Tuning a nanobody against Salmonella phosphoserine phosphatase

The target, a phosphoserine phosphatase from Salmonella, possibly a single domain of it: MDSTFIAEEGVDEIARELGMSTQITAITQQAMEGKLDFNASFTRRIGMLKGTPKAVLNAVCDRMTLSPGLLTILPVIKAKGFKTAIISGGLDIFTQRLKARYQLDYAFSNTVEIRDNVLTDNITLRL

The starting nanobody: QVQLQESGGGLVQPGGSLRLSCAASGTSIRGKFMGWYRQAPGKERELVASIYNGDKTYYAESVEGRFTISRDNVKNTLYLQMNSLKPEDTAMYYCRDSNTDSWGQGTQVTVSS

Here is the predicted structure of the unmutated complex.
Amino acid sequence: MDSTFIAEEGVDEIARELGMSTQITAITQQAMEGKLDFNASFTRRIGMLKGTPKAVLNAVCDRMTLSPGLLTILPVIKAKGFKTAIISGGLDIFTQRLKARYQLDYAFSNTVEIRDNVLTDNITLRL
Amino acid sequence: QVQLQESGGGLVQPGGSLRLSCAASGTSIRGKFMGWYRQAPGKERELVASIYNGDKTYYAESVEGRFTISRDNVKNTLYLQMNSLKPEDTAMYYCRDSNTDSWGQGTQVTVSS
């Protein structure tokens, strides 16, 4: 599973939903160009997304899906008895939702505190 | 660059109303993630209300039903209508533009009999 693709798409989708695309996209671009490491990019983007309502996170989660290729092969892999996992440098709310939706065995990602139904900037677990 | 100026704070009795204004310059607030935060003495600054793309809104549980966030894109001004004020609403209120992480200087709201 391409954890880097999903992680980047999820955070940038939050920014788009909020009307914050320009600065968040610039930080993502720096990381993609190798000018900023992924952990530093994640920390900066989460800091800017502080105060995001959980309803926005849920709306983005509801739109997320695995790539069409993965959706095709996943039933075959599971029918053969393999264990499945999602590993992402993104948010746990996204990876846990995908884990539940596609009945994956494991999910690993960064964890950011949600307090009073809003995203904080407190990163409680880093991959 | 981006500047945010709050106004409308003051002293009011419990049950009263105030309307806070945040005049923005150096950027348009249309469609942007904007919010009101407050900080009481000795406490952390907390989110009170926010407005974002499509004029969707969020309110903290402590103020829902009593406070209303809105914006006037022509005046480039964010508002917080505060009704049914309680002593626990006493705080310095700050406007924030999340896009630039800009804050205003704050306006004091004091609710006391």

The site combines a helix end and turn at target Glu17 to Met20, a stretch from Lys50 to Val56, and a loop around Asp116 to Val118. The nanobody covers it with all three CDRs and a little framework. Residues are numbered sequentially along each chain, not by an antibody scheme. Every structure and every effect on binding described here comes from computation, not experiment. Each step mutates the baseline, meaning the best design so far.

1. N53K changes a CDR2 asparagine that lies against target Leu18 and Gly19 and shares a main-chain hydrogen bond with Leu18. Carrying N53K, the modelled complex appears more stable than the starting one, and it becomes the baseline. Lys53 keeps those contacts and also leans on target Glu17. Its longer side chain probably covers more of the helix end, and a positive charge suits that spot, although no salt bridge forms.

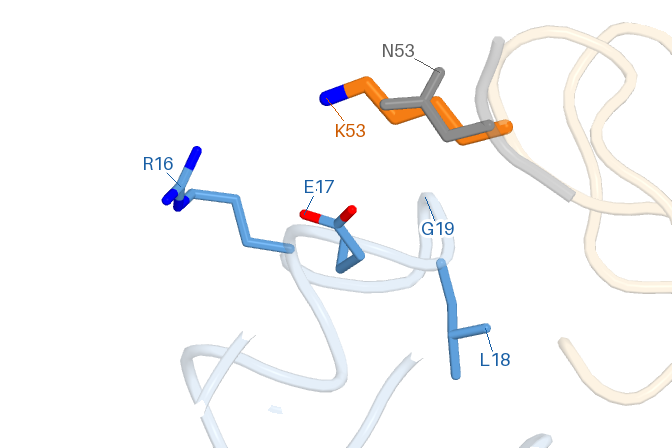
N53K beside target Arg16, Glu17, Leu18 and Gly19, with the old side chain gray, the new one orange and the target blue. The close-ups each come from a single predicted structure, whose polar contacts are dashed; the text follows the consensus of the predictions, so the two can differ.

2. Y58F and S98K come together. In CDR2, Tyr58 rests on target Pro53 and Val118 and hydrogen-bonds to the Asp116 backbone; in CDR3, Ser98 touches target Met20. What the pair does to predicted binding is strengthen it, so both are kept. Phe58 gives up the hydrogen bond but adds contact with Asn117, while Lys98 bonds to the backbone of target Met48 and Lys50, plausibly because it can reach carbonyls that serine cannot. Binder Asn99 also settles against Met20. In the framework, Glu44 loses a salt bridge to target Arg115, and Glu46 escapes the like charge of Asp116. The credit cannot be divided between the mutations.

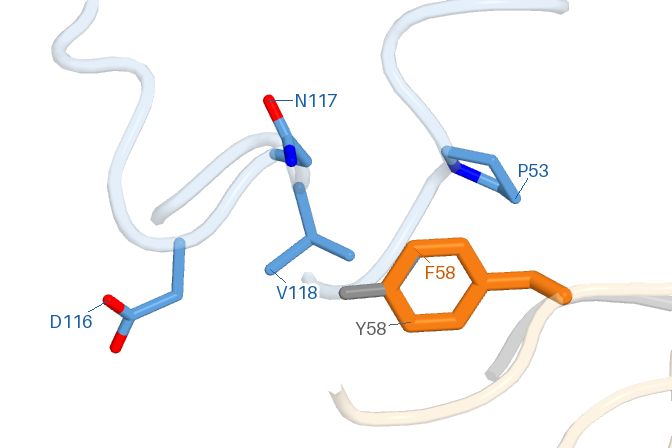
Y58F with target Pro53, Asp116, Asn117 and Val118.

3. S50G and F58T shrink two CDR2 residues: Ser50, which only grazes target Pro53, and Phe58, which covers Pro53, Asn117 and Val118. Introduced into this binder, they are a major setback for predicted binding. No reliable pose emerges. Losing the ring over that largely nonpolar patch is the likelier cause, but glycine may also loosen the strand.

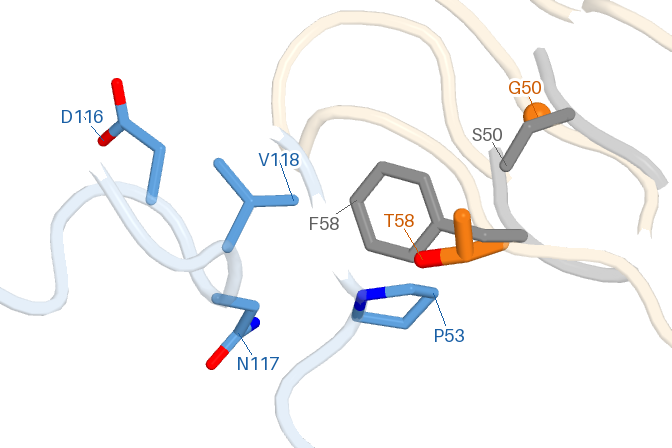
F58T and S50G near target Pro53, Asp116, Asn117 and Val118.

4. F33Y adds a hydroxyl to the CDR1 ring that sits on target Leu18, Met20 and Pro53. With this mutation, the binder is predicted to engage the target less readily. Tyr33 holds Leu18 and Met20 and bonds to the backbone of Gly51, but loses Pro53. The new bond presumably fails to repay the cost of putting a polar group into a greasy contact.

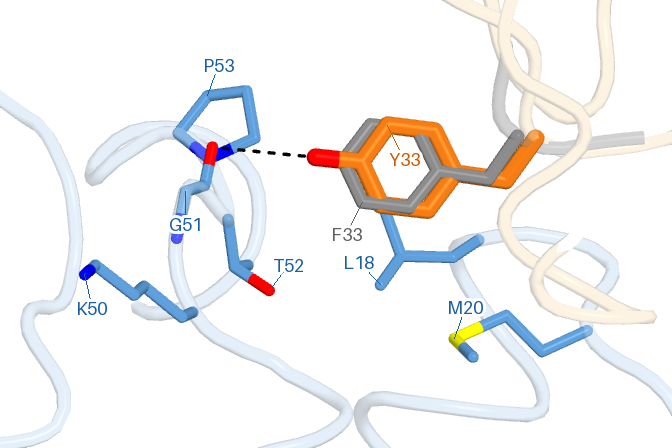
F33Y among target Leu18, Met20, Gly51 and Pro53.

5. K53G removes the side chain that runs along target Glu17, Leu18 and Gly19. When it comes to K53G, computed binding gets worse. Gly53 only brushes Glu17 and Leu18, the main-chain bond to Leu18 disappears, and binder Asn99 slips off Met20. Glycine could make that bond in principle, so the side chain probably helps hold the loop in register.

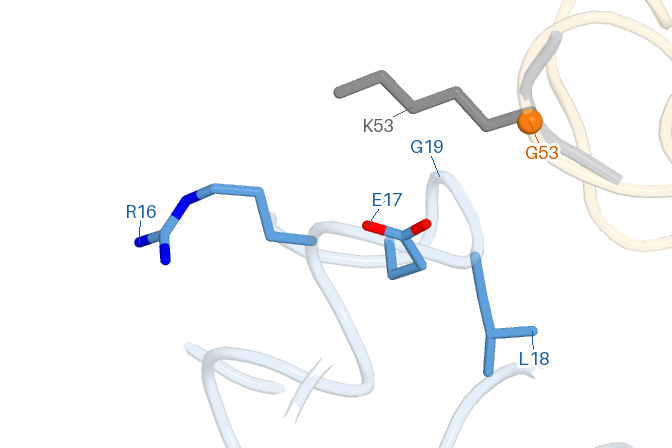
K53G alongside target Arg16 to Gly19.

6. Y52F and N99H alter CDR2 and CDR3. Tyr52 lies across target Leu18, Pro53 and Val56, while Asn99 touches target Met20 and hydrogen-bonds to Ser21. Carrying both, the modelled complex appears far less stable than the baseline. There is no trustworthy pose to inspect. Histidine may fit poorly where a small amide makes close polar contacts, though the missing tyrosine hydroxyl could matter too.

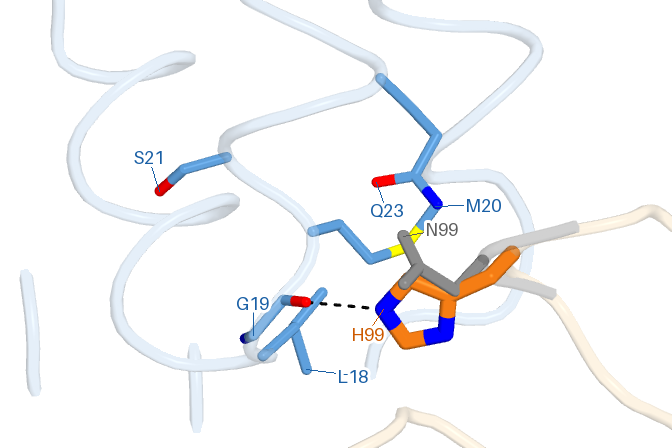
N99H near target Gly19, Met20, Ser21 and Gln23.

7. F58Y returns the hydroxyl to the ring on target Pro53, Asn117 and Val118, and N99Q lengthens the amide at target Met20 and Ser21. What they do to predicted binding is weaken it sharply. The binder no longer finds a convincing placement. Since the starting design accommodates Tyr58, suspicion falls on Gln99, whose extra methylene could carry the amide past its partners.

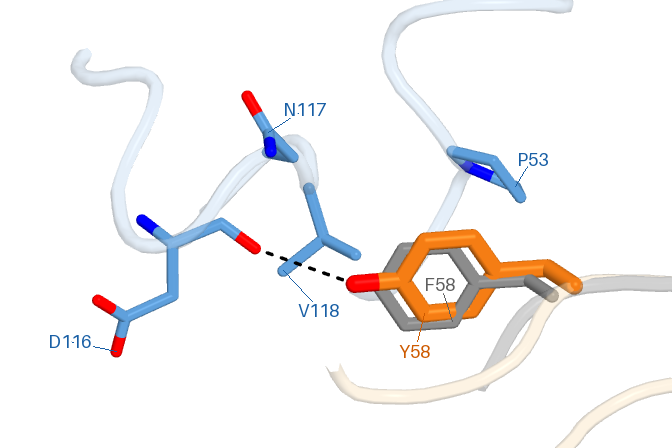
F58Y with target Pro53 and the Asp116 to Val118 loop.

8. K53G is paired with K98M, replacing the lysine on target Glu17 to Gly19 and the one bonded to the backbone of Met48 and Lys50. Together they are a severe setback for computed binding. The pose becomes uncertain, which does not happen with K53G alone, so K98M seems to add damage. Methionine has much of lysine's length but no amino group to offer the carbonyls.

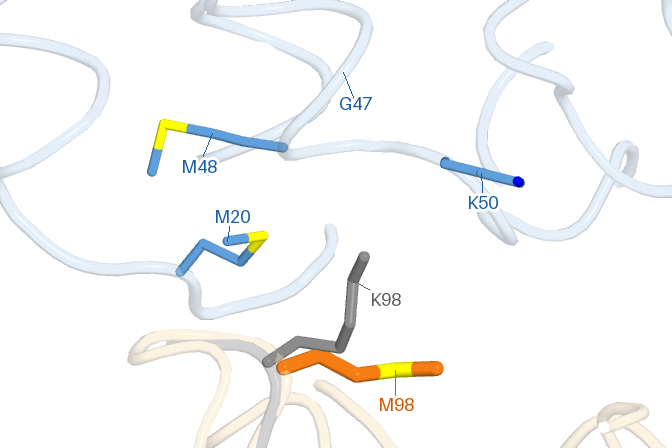
K98M, laid onto the baseline pose, near target Met20, Gly47, Met48 and Lys50.

9. K53G now comes with N99Q, changing the residues that meet target Glu17 to Gly19 and Met20 to Ser21. The binder is expected to bind much less readily. No dependable pose remains. The loss again exceeds that from K53G alone, which strengthens the inference that position 99 is sensitive to amide length.

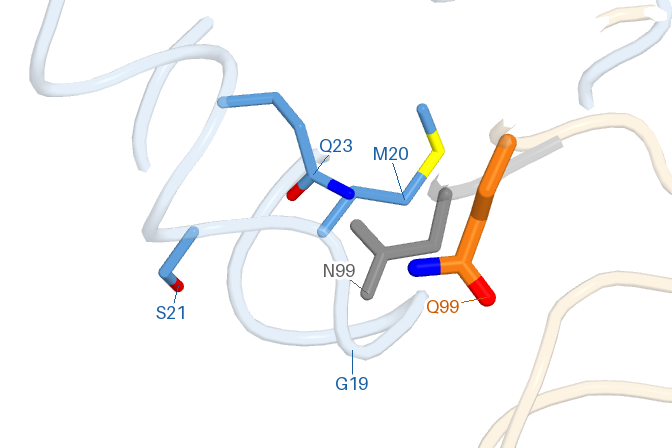
N99Q beside target Gly19, Met20, Ser21 and Gln23.

10. G31L and K53W add bulk at CDR1 Gly31, which just skims target Leu18 and Gly19, and at Lys53, which lies against the same turn. With these two, predicted binding gets much worse. The model cannot place the binder with confidence. Two large hydrophobic groups may crowd the turn, but either mutation could be responsible.

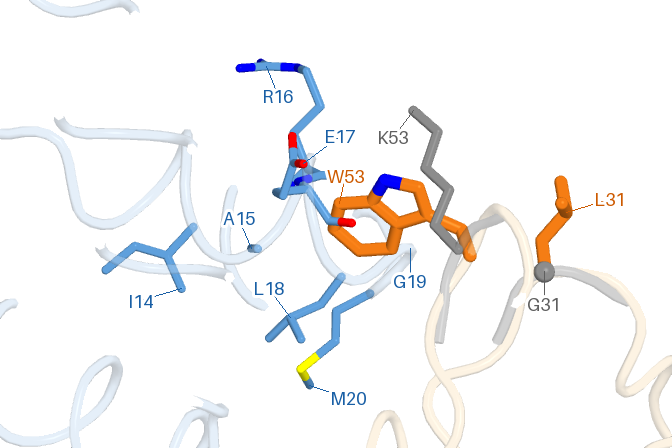
K53W and G31L, laid onto the baseline pose, around target Arg16 to Met20.

11. G31L is tried with K53Y, again replacing the glycine at the edge of target Leu18 and Gly19 and the lysine along Glu17 to Gly19. Carrying this pair, the modelled complex appears much less stable than the baseline. The pose is again unresolved. A smaller ring at 53 brings no rescue, so the trouble could be the shared Leu31, an aromatic at 53, or both.

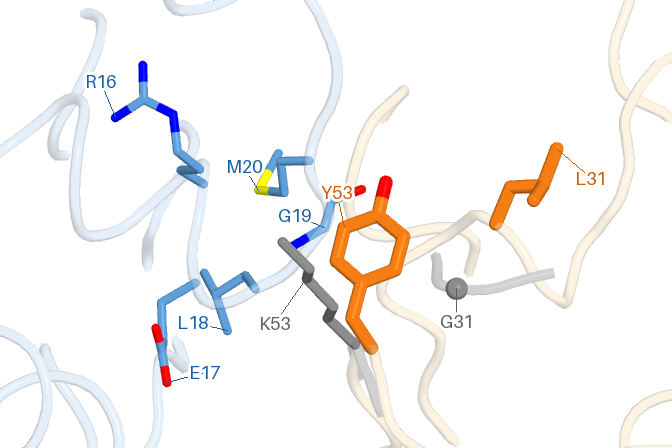
K53Y and G31L, laid onto the baseline pose, around target Arg16 to Met20.

12. G31F changes only the glycine at the fringe of target Leu18 and Gly19. Its predicted effect on binding is to weaken it greatly. Phe31 makes hardly more contact than glycine, so the contacts do not explain the drop. The result does suggest that a bulky hydrophobic residue at 31 could have contributed in the previous two steps.

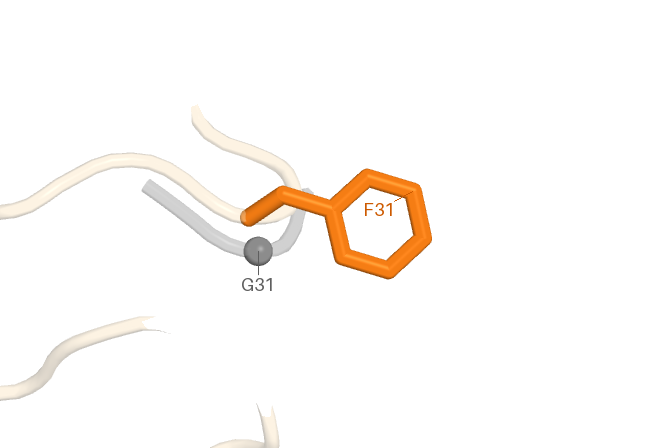
G31F, with no target residue close enough to be drawn.

13. S50H enlarges the serine that grazes target Pro53, while K98G removes the lysine bonded to the Met48 and Lys50 backbone. The combination is a large setback for predicted binding. His50 touches target Gly51 and bonds to its backbone, but Gly98 scarcely reaches Met20 or Met48. Binder Lys56 loses its salt bridge to Glu17, while binder Glu44, Leu47 and Arg96 pick up target Arg115, Val118 and Gly47, respectively. These scattered gains probably cannot replace the lysine anchor, although His50 may itself shift the binder unfavorably.

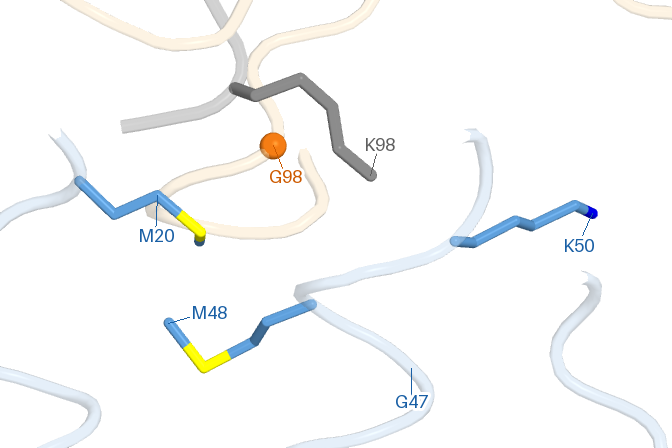
K98G near target Met20, Gly47, Met48 and Lys50.

14. G31D and K32H change neighboring CDR1 residues, both only marginally in touch with target Leu18 and Gly19. The binder is now predicted to bind more readily, and this becomes the baseline. Asp31 remains peripheral and His32 makes no steady contact. The changes show up elsewhere: binder Asn99 gains packing and hydrogen bonding with target Gln23, while binder Lys53 and Lys56 both let go of Glu17. The benefit looks indirect, perhaps a slight reseating of the loops, and cannot be assigned to either mutation. Position 31 evidently need not be glycine.

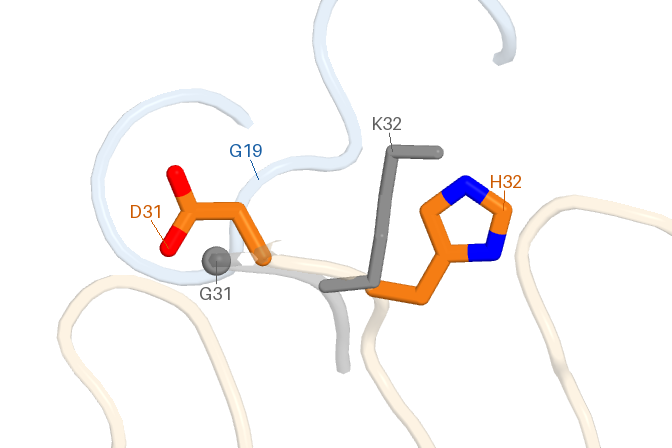
G31D and K32H near target Gly19.

15. F33L and Y52W resize two rings, Phe33 on target Leu18 and Met20, and Tyr52 on Leu18, Pro53 and Val56. Here, computed binding gets far worse. Leu33 and Trp52 touch the same partners as before, but binder Lys53 leaves Leu18 for the Arg16 backbone and Asn99 loses a hydrogen bond to Gln23. Binder Lys56 regains Glu17. The reshaped core seems to push the surrounding hydrogen bonds out of alignment.

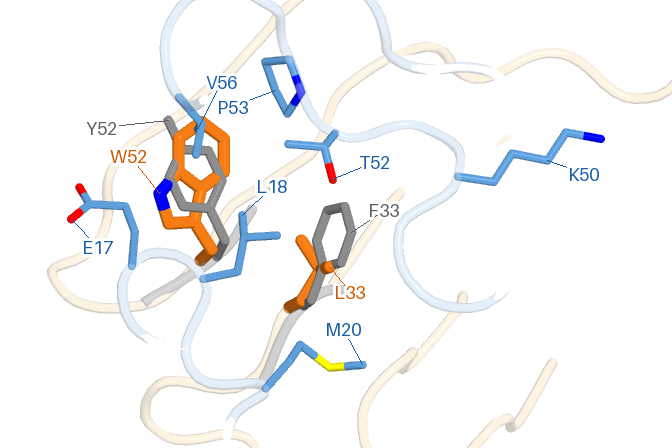
Y52W and F33L among target Leu18, Met20, Pro53 and Val56.

16. K53P and N99R replace the lysine whose main chain bonds to target Leu18 and the asparagine that engages Gly19, Met20 and Gln23. Carrying them, the modelled complex appears far less stable than the baseline. Pro53 in the binder still touches Leu18 but loses the hydrogen bond, as might be expected of a rigid residue without an amide hydrogen. Arg99 keeps the backbone-mediated bonds to Gly19 and Gln23, yet loses the packing and the side-chain bond to Gln23. Both losses plausibly count.

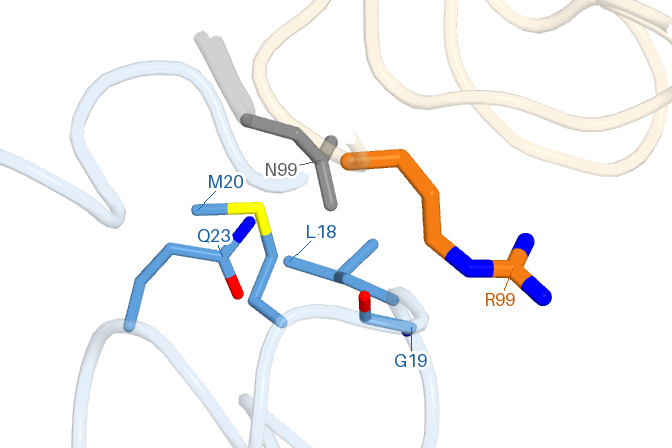
N99R with target Leu18, Gly19, Met20 and Gln23.

17. K53G and F58Y revisit the lysine on target Leu18 and Gly19 and the ring on Pro53, Asn117 and Val118. What they do to predicted binding is weaken it. Gly53 again makes only glancing contact, while Tyr58 trades Asn117 for its old bond to the Asp116 backbone, and binder Lys56 recovers the Glu17 salt bridge. The outcome resembles K53G alone on the earlier baseline, so the glycine may be enough to explain it.

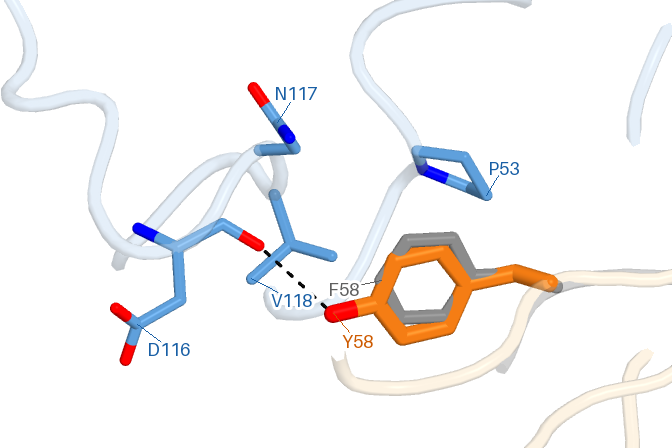
F58Y against target Pro53, Asp116, Asn117 and Val118.

The best design is the one from step 14, carrying G31D, K32H, N53K, Y58F and S98K. Its predicted binding is far better than that of the starting nanobody, and its interface is modelled with confidence.

The final sequence: QVQLQESGGGLVQPGGSLRLSCAASGTSIRDHFMGWYRQAPGKERELVASIYKGDKTFYAESVEGRFTISRDNVKNTLYLQMNSLKPEDTAMYYCRDKNTDSWGQGTQVTVSS

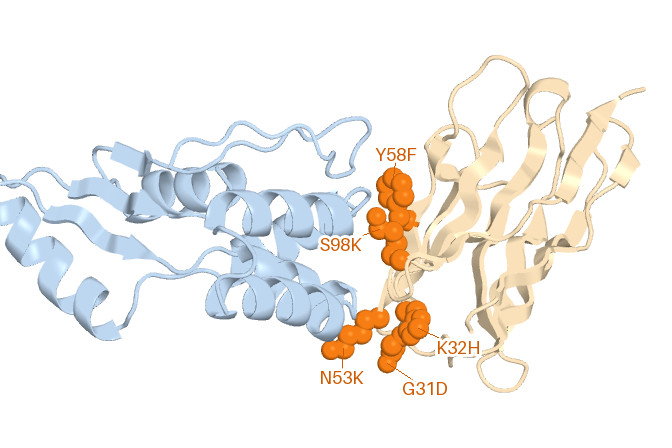
The final complex, with the target pale blue, the binder pale orange and the side chains that differ from the start as orange spheres.

For this target, the predictions favor a closely fitted aromatic core surrounded by hydrogen bonds, mostly to the target's backbone. Binder Phe33 covers target Leu18 and Met20, Tyr52 covers Leu18, Pro53 and Val56, and Phe58 covers Pro53, Asn117 and Val118. Position 33 does better without a hydroxyl, whereas the preference for phenylalanine over tyrosine at 58 is never isolated. Around that core, the favored residues are lysine at 53, supporting the main-chain bond to Leu18; lysine at 98, reaching the backbone of Met48 and Lys50; and a compact asparagine at 99, fitted against Gly19, Met20 and Gln23. The polar Asp31 and His32 suit the rim as a pair.

The predictions disfavor glycine at 53 and a bulky hydrophobic residue at 31. On the weaker evidence of paired mutations, they also argue against resizing the core rings, putting proline or an aromatic at 53, removing the amino group at 98, or enlarging residue 99. Salt bridges to target Glu17 and Arg115 appear dispensable, and an extra hydrogen bond does not seem worth disturbing the packing on Leu18, Met20 and Pro53.